The target was a DUF4160 domain-containing protein from Cytophagales.

Target sequence: MPKLAVWGHLVFHLYSYDLSERLHVHISNTKSRKSNPAKIWLDTFDVFEQGDLTAKELKQCQKILQLNKETILSLIEEFEKGNKTKAILL

Starting minibinder sequence: MSPEQRRRVAEFERNSPESRRLVERARRSPRMMRRLVRILMIAFVLAEDDPEEALEIARKQAARVLNQ

This is the structural model for those sequences.
Amino acid sequence: MPKLAVWGHLVFHLYSYDLSERLHVHISNTKSRKSNPAKIWLDTFDVFEQGDLTAKELKQCQKILQLNKETILSLIEEFEKGNKTKAILL
Amino acid sequence: MSPEQRRRVAEFERNSPESRRLVERARRSPRMMRRLVRILMIAFVLAEDDPEEALEIARKQAARVLNQ
Repeated sequence: MPKLAVWGHLVFHLYSYDLSERLHVHISNTKSRKSNPAKIWLDTFDVFEQGDLTAKELKQCQKILQLNKETILSLIEEFEKGNKTKAILL
Repeated sequence: MSPEQRRRVAEFERNSPESRRLVERARRSPRMMRRLVRILMIAFVLAEDDPEEALEIARKQAARVLNQ
């Protein structure tokens, strides 16, 4: 699962991508010991799993995804082509 | 860089001695400056345009990524 972006201690990963599957990201907090990731749909930005993130962190993740959607989708397209990709360091 | 982006950078630079130093570091390369501008734009959205909160968010993030 490629890393898509980092903001502070929040790390955004693409879950396995298939063109037939709805895209979502996993978000973890690097300061948390063994946290369950949050999960957010990339098309609606709906949180479908909070994991161990706080409500404030989830709103931040949604805003970050919305602000960077075009760049994130470009990364995913390059990954699908088999090209090497580098995470967006925010 | 747009007039708004220049305004945000100047505002950040005036905010504290640490912020001034971070701007000076970012001026060393166009890549670092683009990154600082992006951090500022995100920080103001996250803070819902509250300038005091936005500048603090930006300072913390810029310190992480520009100081190494």

Every structure described here, and every gain or loss in binding, is a computational estimate rather than a measurement.

In the presence of I42Q, I57L and R64L, predicted binding to the target was greatly enhanced. In binder helix 3, I42 had packed against target W7, L67 and L90. Q42 kept W7 and L67, gave up L90 and added a hydrogen bond to target N68. In helix 4, L57 only grazed the target, much as I57 had, while binder L64 stayed against target G8 without the arginine's hydrogen bond to H9. Nearby, binder R38 gained a hydrogen bond to N68, V45 made a backbone hydrogen bond to target K63, and L46 reached target I64, although binder I39 lost touch with W7.

Glutamine plausibly suited position 42 because its methylenes can lie against a nonpolar surface while its amide meets a polar neighbour. The mutations came together, however, so none could take the credit alone. This variant became the parent.

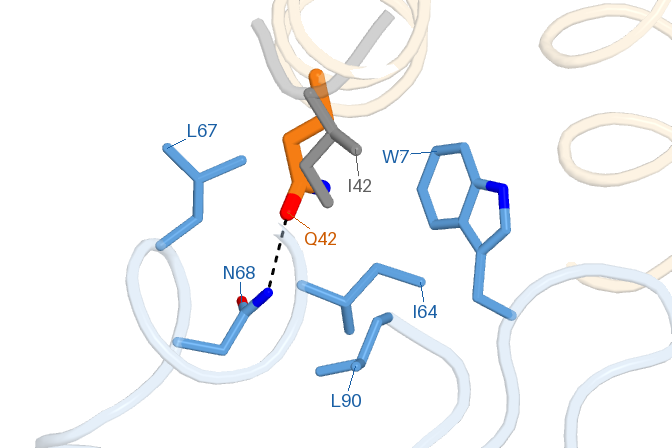
Binder mutation I42Q is shown with target W7, I64, L67, N68 and L90, with the old side chain in gray, the new one in orange and target residues in blue. In every panel, a dashed line is a polar contact in that particular model; the text counts only contacts that most of the models share.

Binding after R35V, V45W and E48W was predicted to be much weaker. In the parent, R35 had hydrogen-bonded to the backbone of target L89, V45 had packed on target L67, and the loop residue E48 had formed salt bridges with target K59 and K63. The variant could not be placed on the target reliably, so its own contacts were unknown. Valine cannot make arginine's side-chain hydrogen bond, and tryptophan offers no charge to pair with lysine. Either loss, or the added bulk at 45, could have been responsible. The parent was kept.

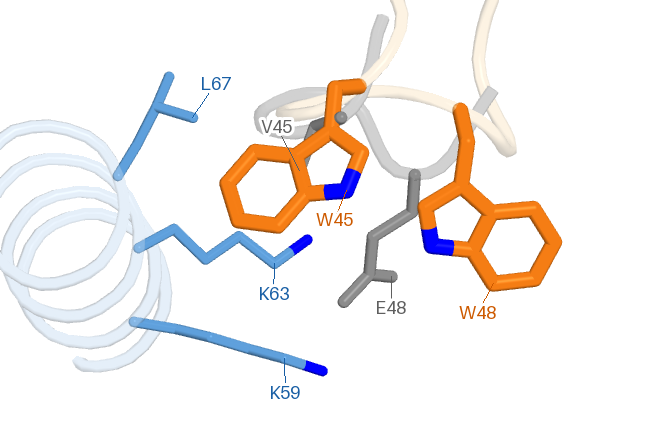
Binder mutations V45W and E48W are shown with target K59, K63 and L67.

When A43L was applied to the parent, computed binding went down sharply. A43, in helix 3, had made only glancing contact with target W7, and with leucine there the model found no convincing complex. The light contact evidently did not mean there was room to fill. A larger side chain may have crowded W7 or disturbed the packing of the binder's own helices. Alanine was retained.

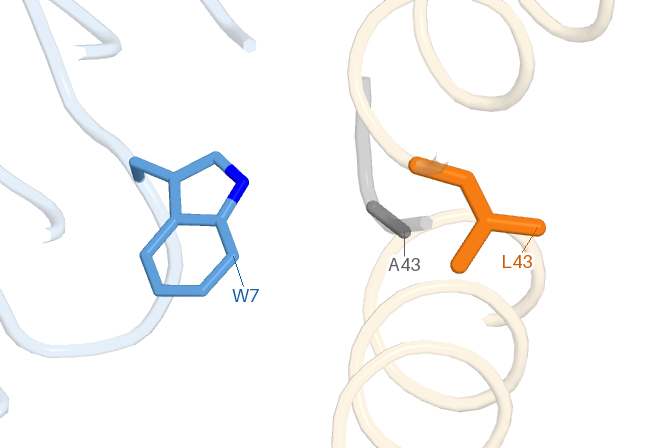
Binder mutation A43L is shown beside target W7.

The combination of E53Q, L64D and V65R registered a steep drop in predicted affinity. All lay in helix 4, where E53 had made a salt bridge with target K56 and a hydrogen bond to target Q60, L64 had rested on target G8, and V65 on target L89. No dependable binding arrangement emerged. The variant removed a charge from an ion pair and put charges at two nonpolar contacts, where shedding water could be costly. These effects could not be separated, and the variant was dropped.

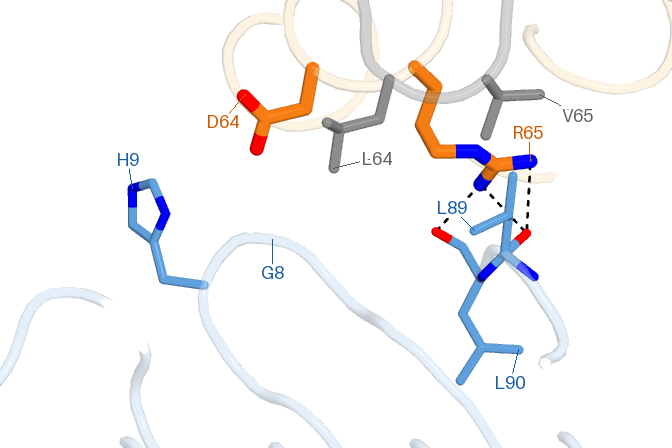
Binder mutations V65R and L64D are shown with target G8, H9, L89 and L90.

In the L46H variant, the binder's modelled hold on the target was far weaker. L46, in helix 3, had sat among target W7, Q60, K63 and I64, a patch that offers an indole ring, an aliphatic side chain and the carbon stems of polar residues. With histidine, the binder's position on the target became uncertain. A rigid, polar ring probably fitted this patch poorly, and its nitrogens may have lacked hydrogen-bond partners. The parent stood.

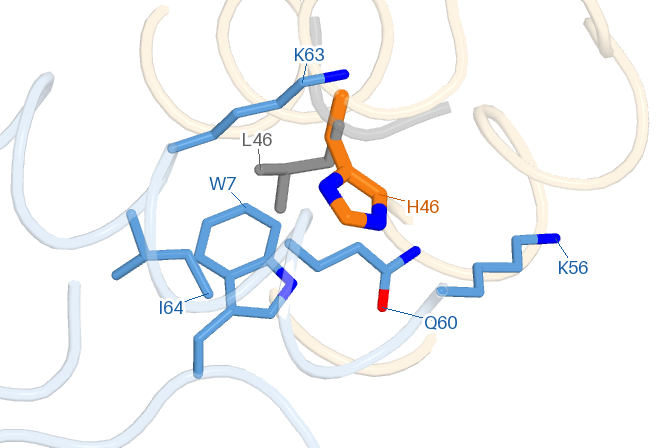
Binder mutation L46H, with the variant laid onto the parent's pose, is shown among target W7, K56, Q60, K63 and I64.

The computed effect of Q42M, L64R and V65E was a large reduction in target engagement. Methionine removed the amide that had bonded to target N68, arginine returned to binder position 64 beside target G8, and glutamate replaced the valine that had packed on target L89. There was no trustworthy complex to inspect. Since the starting design had been modelled at this site with R64, the arginine alone seemed an unlikely explanation, but the blame could not be assigned. None of the mutations was kept.

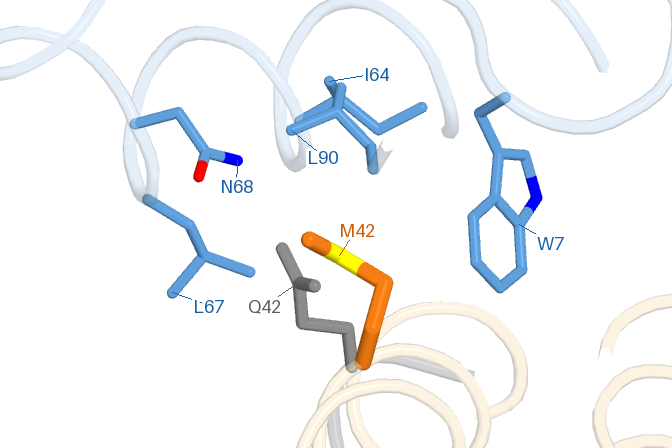
Binder mutation Q42M is shown with target W7, I64, L67, N68 and L90.

With Q61Y present, predicted binding was severely diminished. Q61, in helix 4, had packed on target W7 and hydrogen-bonded to the backbone of target V6, G8 and L90, linking a strand and loops that lie far apart in the target's sequence. The tyrosine variant did not settle into a credible pose. A glutamine amide can donate and accept hydrogen bonds within a small space, and a bulky ring with a distant hydroxyl probably could not reproduce that geometry. Q61 stayed.

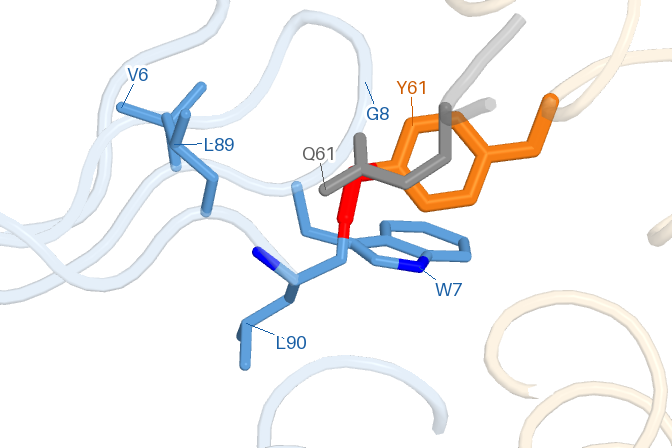
Binder mutation Q61Y is shown with target V6, W7, G8, L89 and L90.

After V45T, L46F and L57K, binding was expected to be much weaker. Threonine put a hydroxyl where V45 had packed on target L67, phenylalanine brought a ring into the patch that L46 had occupied between target W7 and I64, and lysine placed a charge where L57 had brushed target W7 and Q60. The model could not locate the variant on the target with any assurance. Added polarity and a poorly fitting ring were both reasonable suspects. The parent was unchanged.

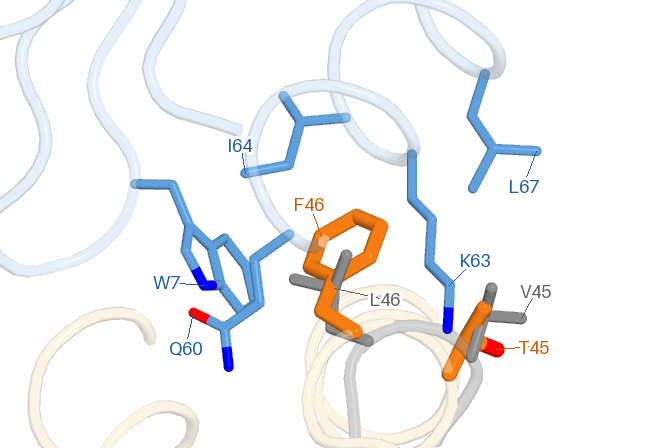
Binder mutations L46F and V45T are shown with target W7, Q60, K63, I64 and L67.

Applying Q42M by itself sent predicted binding far down. Here a complex could be examined. M42 packed on target W7, L67 and L90, as the original isoleucine had, and binder A43 came to pack on W7, but the hydrogen bond from position 42 to target N68 was gone. The extra nonpolar contact did not compensate, which suggested that the glutamine amide was valuable here. It also showed that Q42M could have been enough to cause the loss seen alongside L64R and V65E. Q42 was retained.

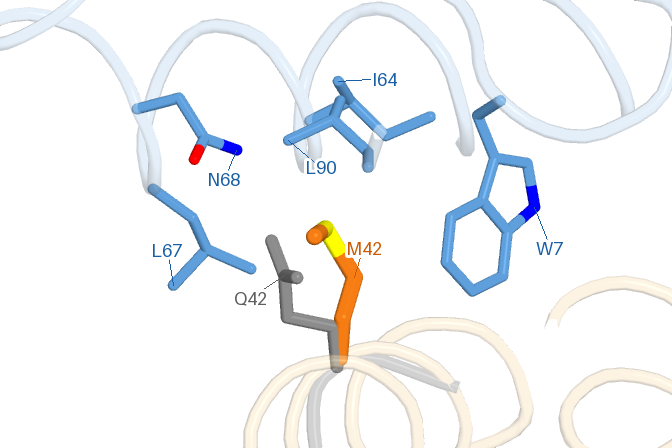
Binder mutation Q42M, made alone, is shown with target W7, I64, L67, N68 and L90.

For R38A, Q61Y and L64E together, the affinity estimate fell heavily. The parent had used R38 to hydrogen-bond to target N68, Q61 to engage the target backbone, and L64 to cover target G8. No reliable pose was obtained for the variant. Because Q61Y had been so damaging alone, the result said little about R38A or L64E, except that they did not rescue it. The variant was set aside.

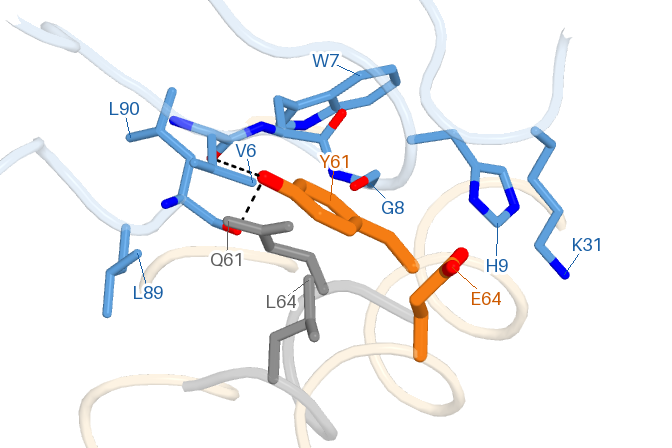
Binder mutations Q61Y and L64E are shown with target V6, W7, G8, H9, K31, L89 and L90.

In the K60E variant, the binder's predicted hold on the target was stronger. Binder K60, in helix 4, had made no consistent contact with the target. E60 packed against target H9, hydrogen-bonded to it and formed a salt bridge with target K31. Binder Q42 also gained a hydrogen bond to target W7, and L57 now packed on that residue. Reversing the charge probably turned an unhelpful lysine near K31 into a complementary partner. This variant became the new parent.

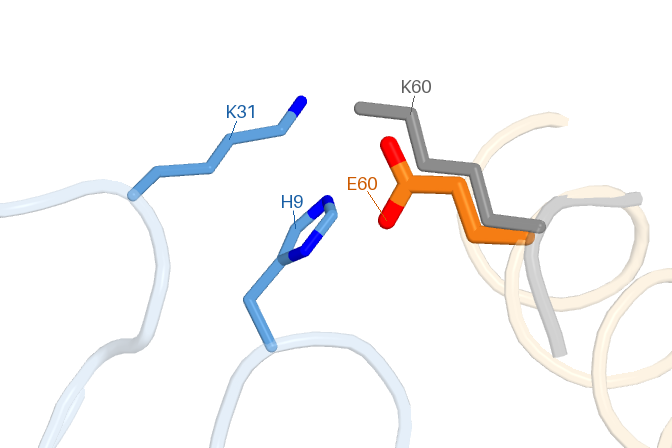
Binder mutation K60E is shown with target H9 and K31.

Relative to that parent, L46M improved modelled engagement of the target. M46 touched the same target residues as leucine had: W7, Q60, K63 and I64. Around it, binder Q42 gained packing on target I64 and E48 on K63, while E53 exchanged its salt bridge with target K56 for a packing contact. The hydrogen bonds from Q42 to W7 and from the V45 backbone to K63 were lost. These mixed changes did not clearly explain the gain, though a flexible, unbranched side chain may have fitted the patch more closely. L46M was carried forward into the parent.

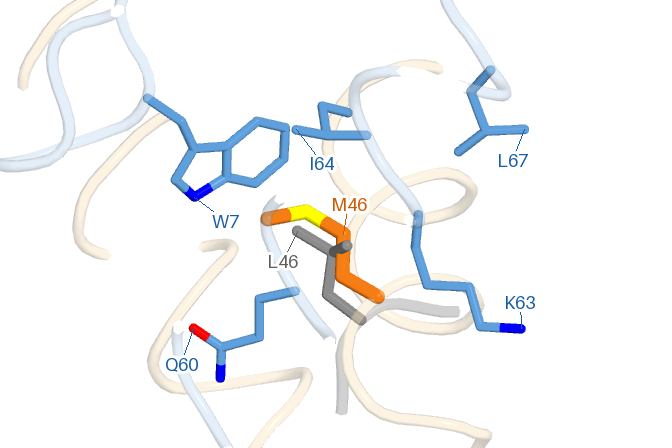
Binder mutation L46M is shown with target W7, Q60, K63, I64 and L67.

In the presence of Q42S, E53F and E60Y, computed binding appeared greatly diminished. Q42 had packed on target W7, I64 and L67 while bonding to N68, a span that serine was probably too short to cover. E53 had contacted target K56 and Q60. Binder E60 was by now modelled only against target G8, so its earlier contacts with H9 and K31 were not fixed features. The variant yielded no believable complex, leaving open whether the shorter side chain or the exchange of acids for aromatics mattered more. The parent was kept.

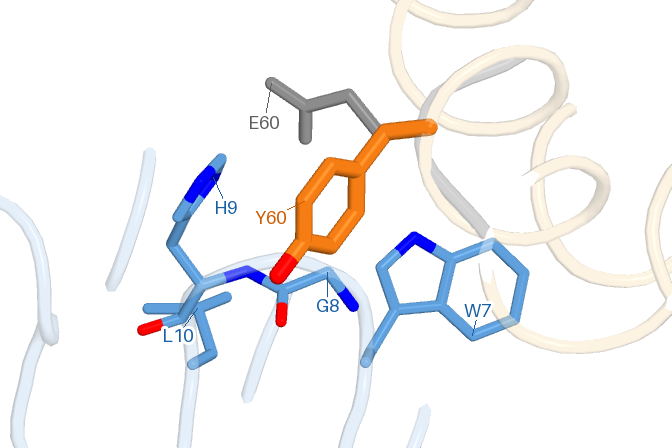
Binder mutation E60Y, with the variant laid onto the parent's pose, is shown with target W7, G8, H9 and L10.

Binding after Q42E, A43L and L64F was predicted to be far weaker. In this parent, A43 packed on target W7 and L64 lay against target L89, and both were enlarged. Glutamate preserved the shape of Q42 but removed its hydrogen-bond donor and put a charge beside target W7, I64 and L67. The binding arrangement was left unresolved. A43L had already caused a large loss alone in an earlier parent, so the other mutations could not be judged. None was adopted.

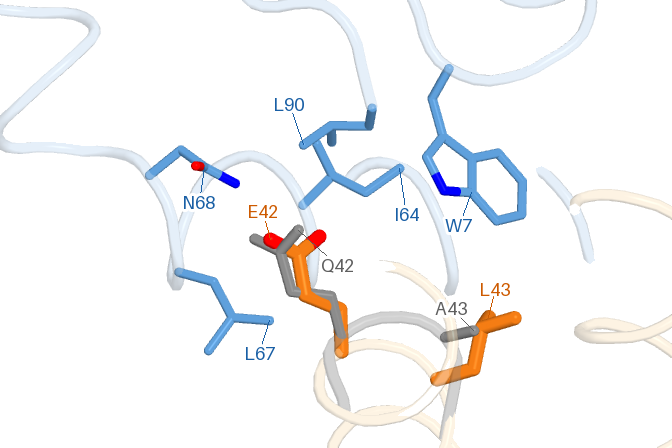
Binder mutations Q42E and A43L are shown with target W7, I64, L67, N68 and L90.

When M46F was introduced, expected binding went down steeply. F46 kept target W7, K63 and I64, but lost target Q60 and reached L67 instead. Binder Q42 no longer packed on target I64, and L57 no longer packed on W7, although binder L64 regained target G8. The ring seemed to sit differently and unsettle its neighbours. Together with L46H, this suggested that the patch preferred a pliable aliphatic chain to a flat ring, whether polar or not. M46 stayed.

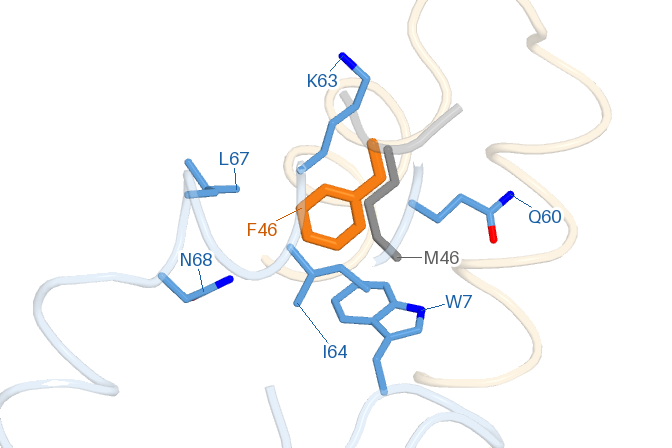
Binder mutation M46F is shown with target W7, Q60, K63, I64, L67 and N68.

L57M registered a decline in predicted affinity, though a less severe one. L57 had packed on target W7 and Q60 and made a backbone hydrogen bond to W7, whereas M57 touched only Q60. Binder E53 recovered its salt bridge with target K56 in place of packing, and L64 touched target G8, but these did not offset the change. Leucine's branched end may have held helix 4 against W7 better than methionine could. The mutation was rejected.

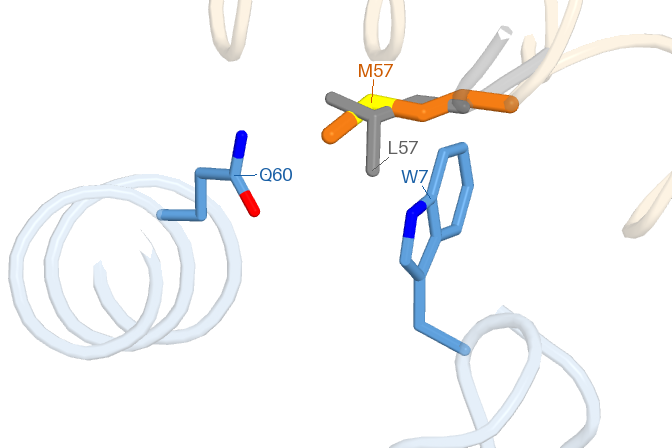
Binder mutation L57M is shown with target W7 and Q60.

The best design overall was the parent produced by L46M, which differed from the start by I42Q, L46M, I57L, K60E and R64L. It was predicted to bind far better than the starting design, and its interface was modelled with confidence.

Final sequence: MSPEQRRRVAEFERNSPESRRLVERARRSPRMMRRLVRILMQAFVMAEDDPEEALELAREQAALVLNQ

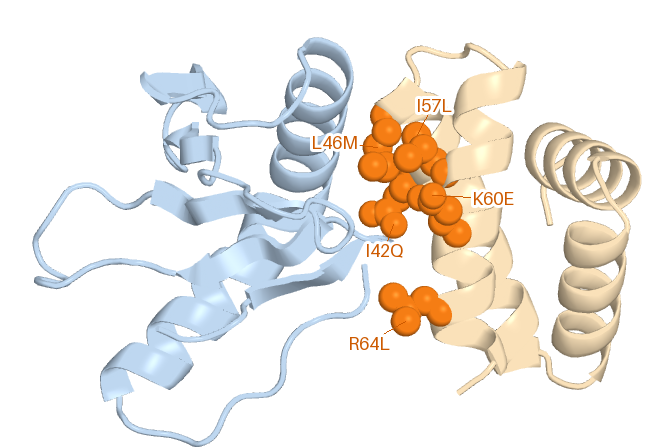
The whole final complex is shown with the target in pale blue, the binder in pale orange and the side chains that differ from the start as orange spheres.

The predictions favored a binder that enclosed target W7 between helices 3 and 4, using I39, Q42, A43, M46, L57 and Q61. Single mutations gave the clearest guidance. Position 42 favored glutamine over methionine, apparently because it could both pack and hydrogen-bond to target N68. Position 43 favored a small side chain, and position 46 a flexible aliphatic one, with methionine ahead of leucine. Leucine was preferred to methionine at 57. Position 61 favored a compact amide able to bond to the backbone of target V6, G8 and L90. At binder position 60, glutamate was preferred to lysine, although its contacts with target H9 and K31 did not persist.

Support for the surrounding positions was weaker, since they were changed only in combination. The best design kept arginines at 35 and 38 for the target's L89 backbone and N68, glutamates at 48 and 53 near target K63 and K56, and aliphatic residues at 45, against target K63 and L67, and at 64 and 65, against target L89. The predictions argued most clearly against rings at 46 or 61, added bulk at 43, and trading the amide at 42 for nonpolar packing alone.